Student: What surface does the binder cover? The target is a MurR/RpiR family transcriptional regulator, possibly just one domain: MLPFSSPQTSPSIRDLKQLIAERRIDFPALPEKAMRLLLSQPEIIAFGTLQSVARSCGVSGTTIMRLASRSGYSSFKEMKGAFRQYLISVARMNQ

The starting nanobody, numbered sequentially, is: DVQLQASGGGSVQAGGSLRLSCVASQNISSLLSVGWYRQVPGSQRERVALIFKDFTLYAGSVEGRFTISRDNAKNSIYLQMNNLKPEDSAVYYCRADESDAYWGQGTQVTVSS

Computed backbone of the complex, before any changes:
């Protein structure tokens, strides 16, 4: 689908998972635990706020912002959008 | 803030069925996602089923056996659980996102062999 395909302006969650698997991105222990939860339950961030995501992950909002920056996102909103698209792609594979 | 009350748990023999209900304290018609989760003591909470817009997502272990549904007129979310197995035993929770949703009150499901 042409104009509604994901543009290359934001890292995709699929690409991020690949970079993590290749050890090209590393996280300190708390951001790593948060990232593992968000990858397994992307709805937490896809439909959350910064504060609700921090609460669900057991970290501070500052830690979530550092996670976003270290993952290559310029904002929480950008990271949230990437996770929303990932959730949609997973849901489509299961339809 | 939205309060959720889960109910409908109980004890059942393997192969049996249960229907869980989750009633919200406020209107849920505008929420983008609603879901069911379960937790066995000592383990992380697992996503069982999720409705997101026109999509439905199930854990692989329950696909074909469980059905999530939503009745906005009754402010309710349901989980129909068929062909239950002992490994389905857990406390089940509901969640409705968008407005910093809370976990629902859990309901225990126990499936005996």
């Amino acid at each position: 689908m042409l104009p509604f395909s994901s543009p290359q302006t934001s890292p995709s969650i699929r690409d991020l998972k690949q970079l993590i698997a290749e050890r090209r991105i590393d996280f300190p222990a708390l951001p790593e635990k948060a990232m593992r939860l968000l990858l397994s339950q992307p709805e937490i961030i896809a439909f959350g706020t910064l504060q609700s995501v921090a609460r669900s992950c057991g970290v501070s909002g500052t830690t979530i912002m550092r996670l976003a920056s270290r993952s290559g996102y310029s904002s929480f909103k950008e990271m949230k959008g990437a996770f929303r698209q990932y959730l949609i792609s997973v849901a489509r594979m299961n339809q | 803030d939205v309060q959720l009350q889960a109910s409908g748990g109980g004890s059942v023999q393997a192969g049996g069925s249960l229907r869980l209900s989750c009633v919200a304290s406020q209107n849920i018609s505008s929420l983008l996602s609603v879901g069911w989760y379960r937790q066995v003591p000592g383990s992380q909470r697992e996503r069982v089923a999720l409705i997101f817009k026109d999509f439905t997502l199930y854990a692989g272990s329950v696909e074909g056996r469980f059905t999530i549904s939503r009745d906005n007129a009754k402010n309710s979310i349901y989980l129909q659980m068929n062909n239950l197995k002992p490994e389905d035993s857990a406390v089940y929770y509901c969640r409705a996102d968008e407005s910093d949703a809370y976990w629902g009150q859990g309901t225990q499901v126990t499936v005996s062999s």

Tutor: A mostly helical patch, with the target's Q41, E43 and F47 in one stretch and L87 through Q95 in another. All structures and binding effects here, however plausible, are computed rather than measured.

Student: If we make F55T and D97K, do we lose affinity?

Tutor: Yes, predicted affinity falls. CDR2's F55 lies against the target's I88, A91, R92 and Q95, and CDR3's D97 against its F47. This mutant has no reliable pose, so either the lost ring or the reversed charge could be responsible.

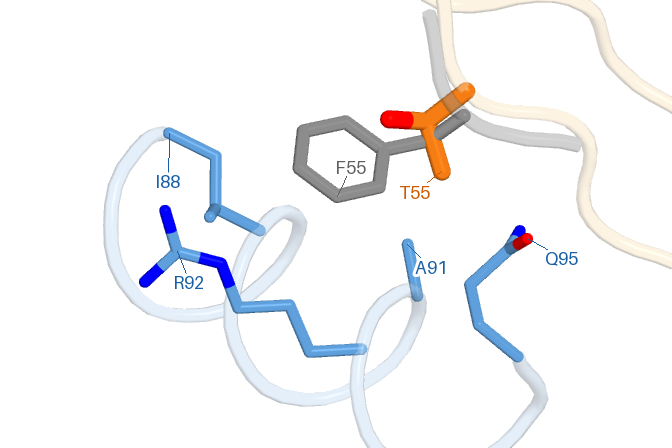
F55T laid onto the earlier pose near I88, A91 and R92, with the old side chain gray, the new orange and target residues blue. Throughout, dashed lines are the polar contacts of just the one model drawn; some don't hold up in repeat predictions, and the text doesn't count them.

Student: Tell me if F55Y with L57I compromises binding.

Tutor: It doesn't; predicted binding strengthens. Y55 keeps a ring against the target's A91 and adds a hydrogen bond to R92. Nearby, I57 trades the target's V90 for A91, and the binder's Y58 backbone bonds to N94. Either change may help, and both enter the baseline.

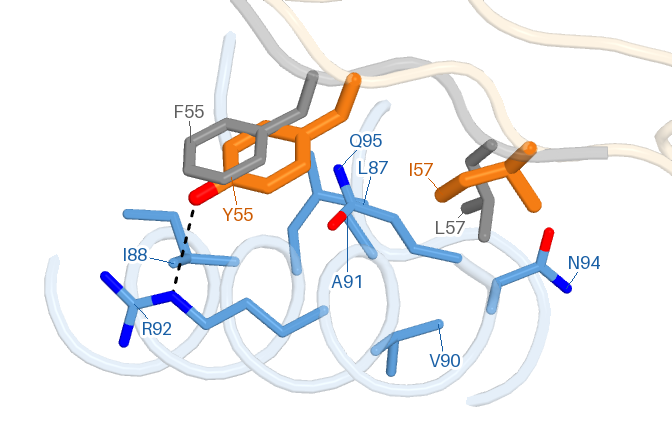
F55Y and L57I beside the target's A91, R92 and N94.

Student: Do F52V and Y55F tend to improve or spoil binding?

Tutor: They spoil it badly in the prediction, leaving the pose uncertain. CDR2's F52 spans the target's F47, L87, I88 and A91, a hydrophobic patch that valine is probably too short to cover. F55 also lacks the hydroxyl for bonding to the target's R92.

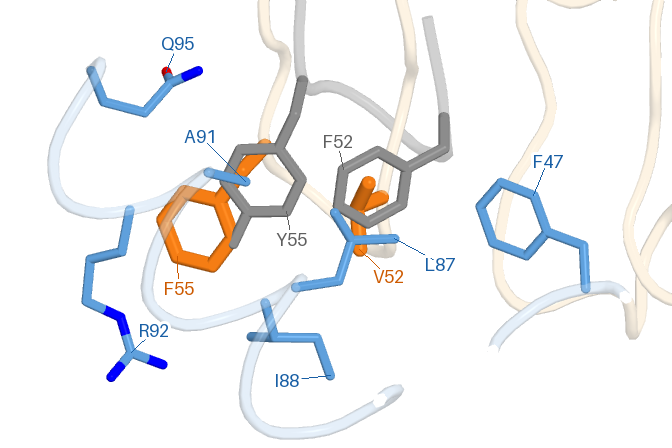
F52V and Y55F with the target's F47, L87, I88 and R92.

Student: Say we engineer in F52M and E98Y. Gain, loss, or no real change?

Tutor: A large predicted loss, with no dependable pose. Flexible methionine may fill that patch less well than a ring. But CDR3's E98, whose backbone bonds to the backbone of the target's F47, changes too.

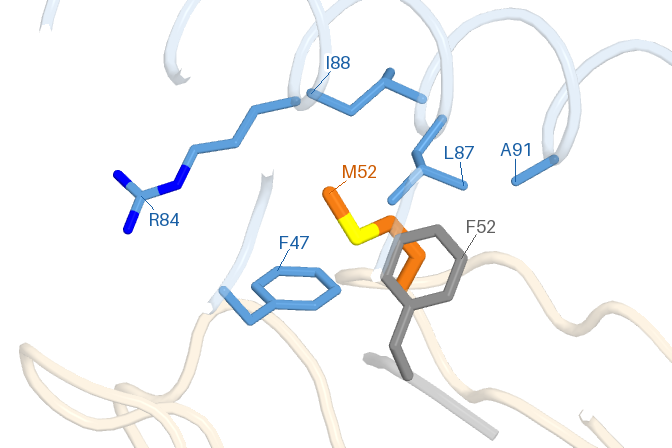
F52M among the target's F47, L87, I88 and A91.

Student: With I57Q and E98L, do we lose affinity?

Tutor: Yes, computed affinity drops sharply, and no placement is convincing. Polar glutamine may suit the target's A91 less than isoleucine does. Leucine could in principle keep E98's backbone bond, though it might shift the loop.

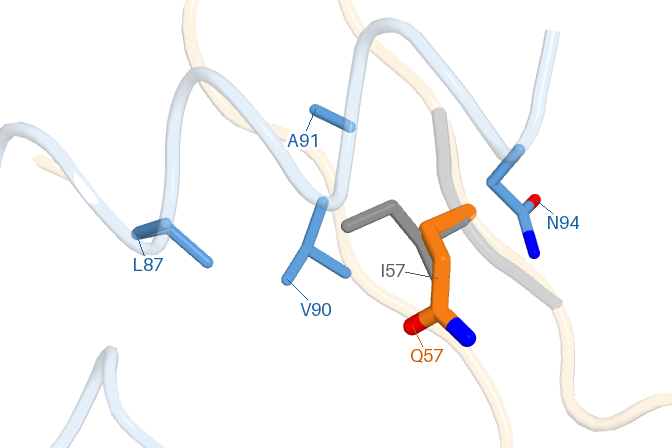
I57Q laid onto the earlier pose near the target's A91 and N94.

Student: Tell me if Y55G with T56V compromises binding.

Tutor: Yes, severely, by prediction, and the pose is unresolved. Glycine removes the side chain that meets the target's A91 and R92. T56 only grazes the target's N94, so I suspect the lost tyrosine more.

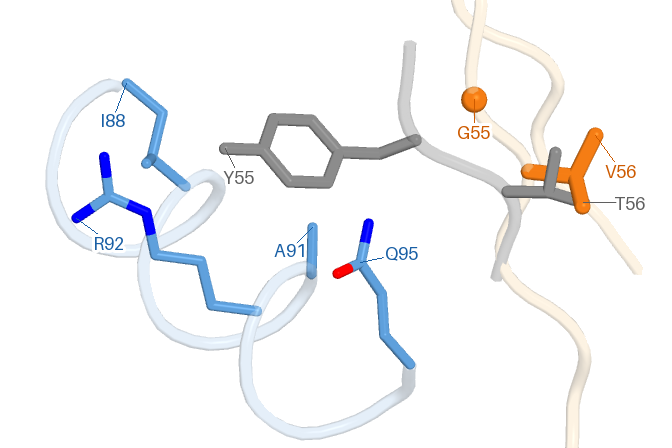
Y55G and T56V laid onto the earlier pose near the target's A91 and R92.

Student: Would L50Y and F52Y improve or spoil binding?

Tutor: They are predicted to spoil it greatly, with no trustworthy pose. CDR2's L50 rests on the target's E43, where tyrosine may be too bulky, while Y52 would bring a hydroxyl into the hydrophobic patch.

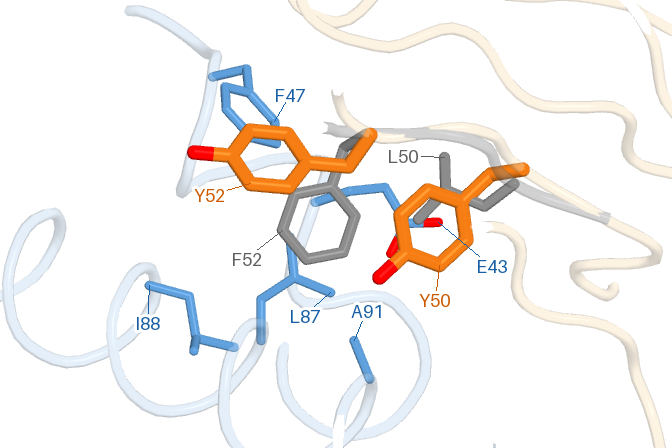
L50Y and F52Y laid onto the earlier pose by the target's E43, F47 and L87.

Student: Say we introduce D97F and S99G. Gain, loss, or neither?

Tutor: A large predicted gain. D97 touches the target's F47, whereas F97 covers both F47 and E43, plausibly a better fit than a second acid there. S99 has no steady contact, but G99's backbone bonds to the target's S52. The binder's R95 also gains a bond to Q41. Both changes join the baseline, their shares unknown.

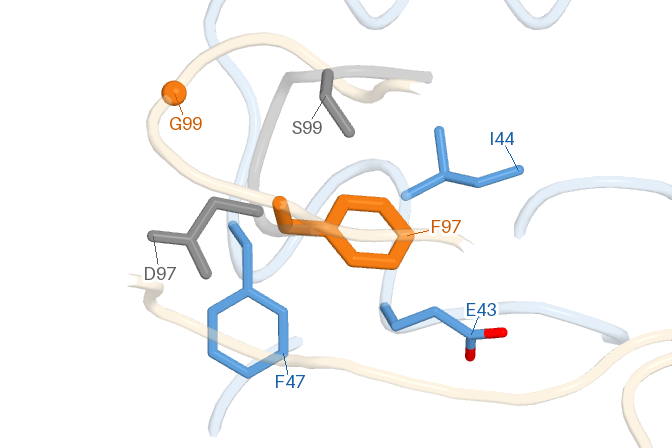
D97F and S99G, with the target's E43, I44 and F47.

Student: If we make F52W and G99S, does affinity fall?

Tutor: Yes, steeply in the model. W52 reaches the target's R84 but leaves L87 and A91, suggesting that the larger ring sits differently. S99 loses the bond to the target's S52, and Y55 its bond to R92.

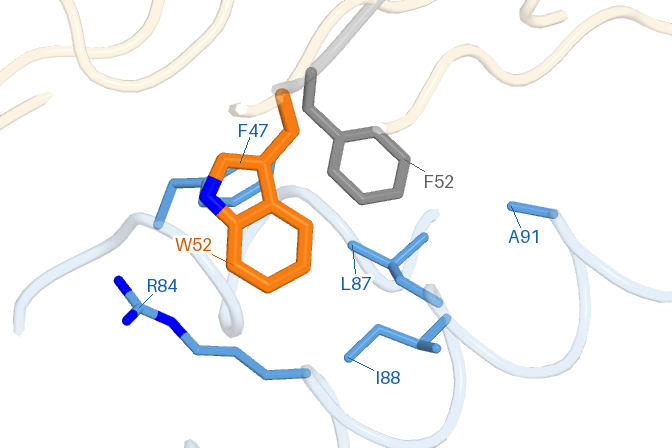
F52W with the target's F47, R84, L87 and I88.

Student: Tell me if S33N with F52I compromises binding.

Tutor: Yes, predicted binding is much weaker, and no pose is credible. CDR1's S33 sits against the target's F47, where asparagine may crowd. Isoleucine keeps position 52 hydrophobic but lacks the flat ring.

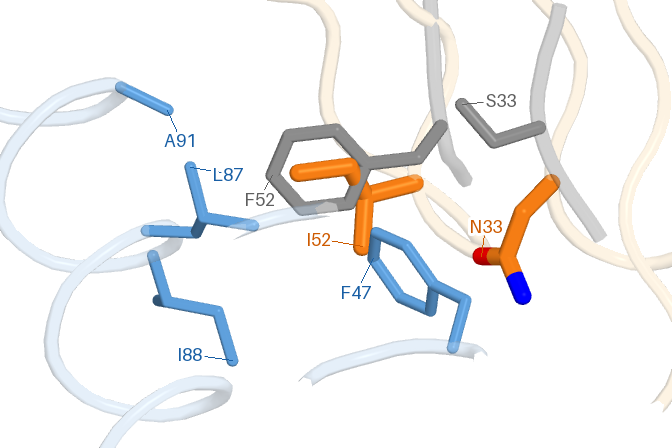
S33N and F52I by the target's F47, L87 and I88.

Student: Do S33R and R95I tend to improve or spoil binding?

Tutor: They spoil it greatly in the prediction, and the binder sits differently. R33 leaves the target's F47, forming a salt bridge with E78 and bonds to the T9 and G72 backbones. I95 touches the target's T9 instead of bonding to Q41. These new contacts apparently cannot replace the old interface.

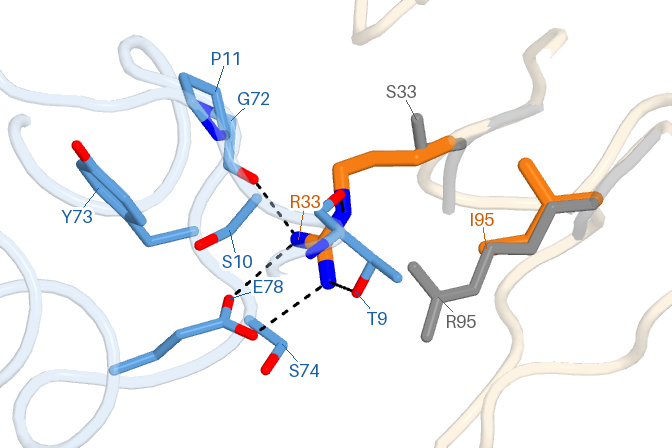
S33R and R95I near the target's T9, G72 and E78, with the old binder laid onto the new pose.

Student: Say we try S33A and D100A. Gain, loss, or no real change?

Tutor: No real change is predicted, so the baseline stays. A33 touches the target's F47 as serine does. CDR3's A100 gives up a salt bridge to the target's R55, suggesting that this bridge is worth little, unless A33 compensates.

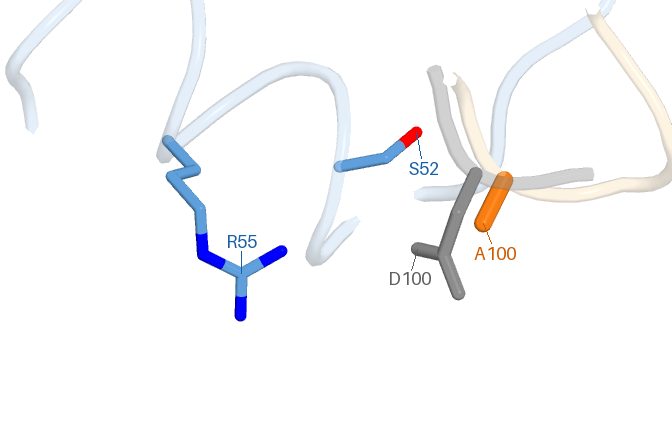
D100A near the target's S52 and R55.

Student: If we make F97Y and D100P, do we lose affinity?

Tutor: Yes, a great deal, as modelled. Y97 still covers the target's E43 and F47, but the R55 salt bridge goes, as do the bonds from R95 to Q41 and from G99 to S52. Proline may distort CDR3, or the added hydroxyl may displace it.

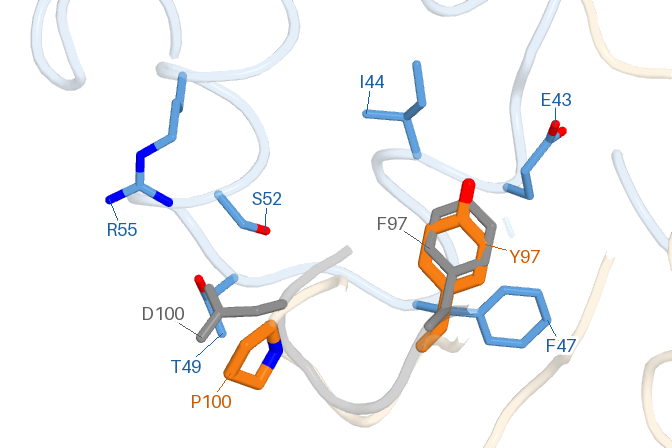
F97Y and D100P with the target's E43, F47, S52 and R55.

Student: Tell me if Y58S with F97Y compromises binding.

Tutor: Yes, heavily, in the prediction. Position 58 only brushes the target's N94 before and after. The same bonds to the target's Q41 and S52 vanish without any proline, which points toward the shared F97Y, though it never appears alone.

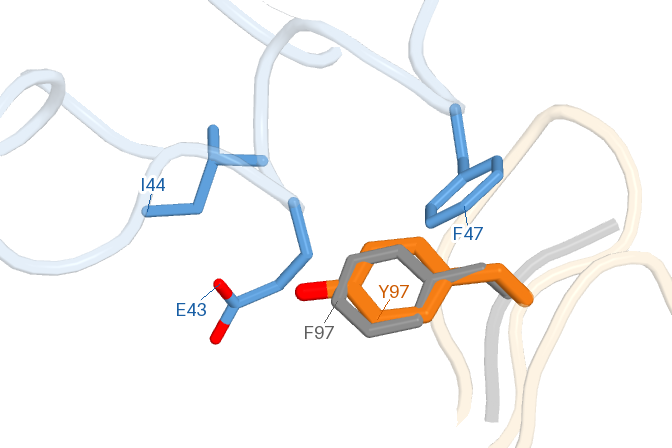
F97Y beside the target's E43, I44 and F47.

Student: Would S33A and A101H improve or spoil binding?

Tutor: They are expected to improve it greatly, and both enter the baseline. CDR3's A101 has no lasting contact, whereas H101 nestles against the target's I44, G48 and S52, hydrogen bonding to S52, S56 and the I44 and F47 backbones. The binder's R95 switches from Q41 to S56, and G99 gains a backbone bond to F47. A33 just keeps its contact with the target's F47, so histidine, which can both donate and accept hydrogen bonds, probably drives the gain.

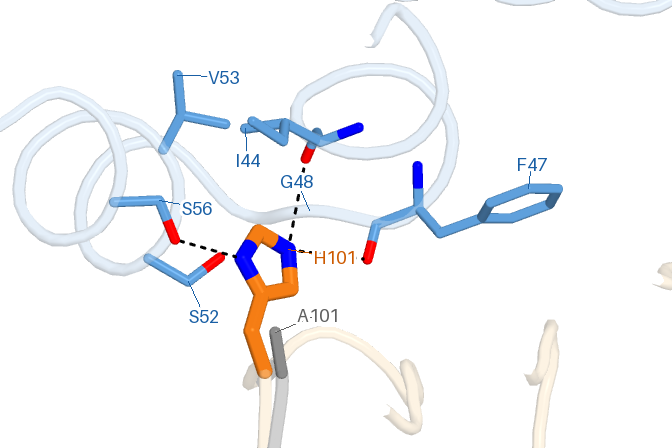
A101H among the target's I44, F47, S52 and S56.

Student: Say we engineer in L32G and D100T. Gain, loss, or neither?

Tutor: A large computed loss. CDR1's L32 leans on the target's F47, which glycine hardly reaches. Position 100 makes only glancing contact either way. G99 loses its bonds to the target's F47 and S52, and H101 its bond to F47, perhaps because leucine's support is gone or threonine reshapes the loop.

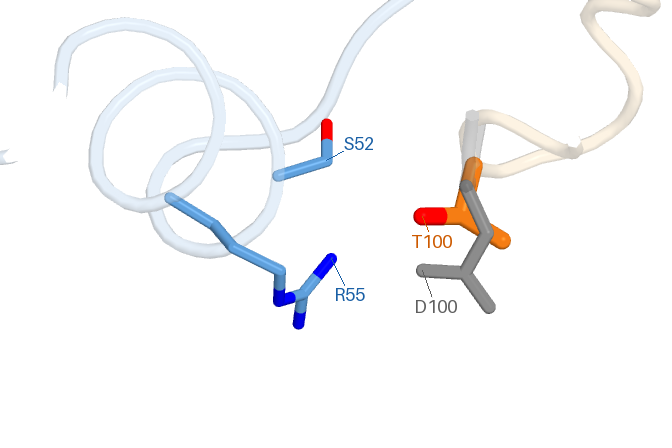
D100T near the target's S52 and R55.

Student: If we make L50N and T56S, do we lose affinity?

Tutor: Yes, predicted affinity falls sharply. N50 keeps the target's E43 but loses L87, and S56 gives up threonine's faint contacts. The binder's F52 also leaves I88, and the backbone bonds from Y58 to N94 and from G99 to F47 go. Putting a polar group beside the hydrophobic patch is the likelier cause.

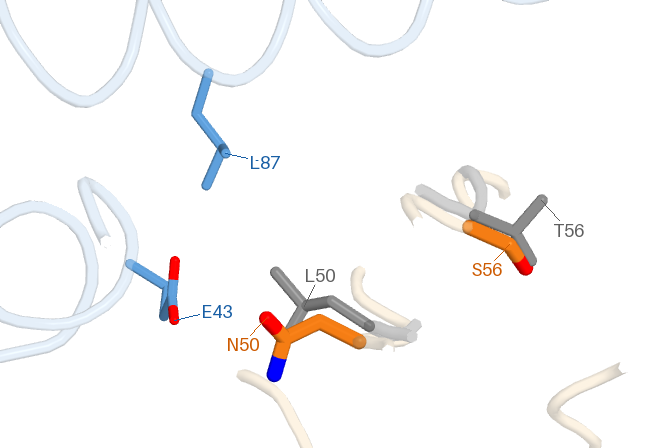
L50N and T56S, with the target's E43 and L87.

Student: Which design comes out best, and what does this target want?

Tutor: The baseline carrying S33A, F55Y, L57I, D97F, S99G and A101H, predicted to bind far better than the start, with a confidently modelled interface: DVQLQASGGGSVQAGGSLRLSCVASQNISSLLAVGWYRQVPGSQRERVALIFKDYTIYAGSVEGRFTISRDNAKNSIYLQMNNLKPEDSAVYYCRAFEGDHYWGQGTQVTVSS

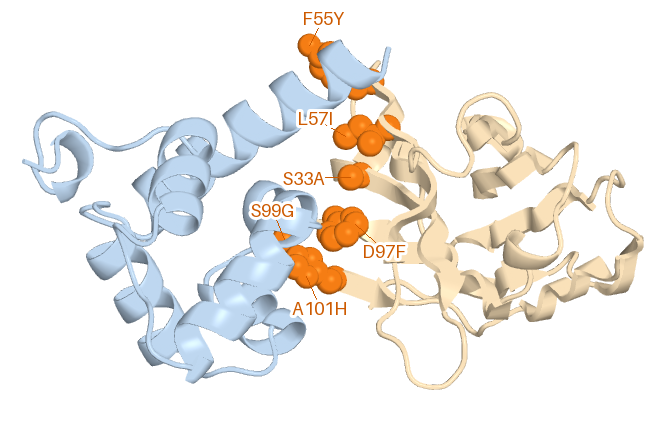
The final complex, with the target pale blue, the binder pale orange and changed side chains as orange spheres.

The predictions favor surrounding the target's F47 with the binder's L32, a small residue at 33, and phenylalanines at 52 and 97. F52, L50 and I57 supply hydrophobic cover around the target's L87, while Y55 offers a ring for I88 and A91 and a hydroxyl for R92.

They also favor polar partners nearby: framework Y37, R45 and R47 for the target's Q41 and E43, and CDR3's R95, G99 and H101 for its S52, S56 and the F47 backbone. The salt bridge from the binder's D100 looks dispensable.

They argue against replacing F52, shrinking 32 or 55, making 50 or 57 polar, enlarging 33 and adding a hydroxyl at 97. Since every mutant pairs its changes, these preferences remain inferences.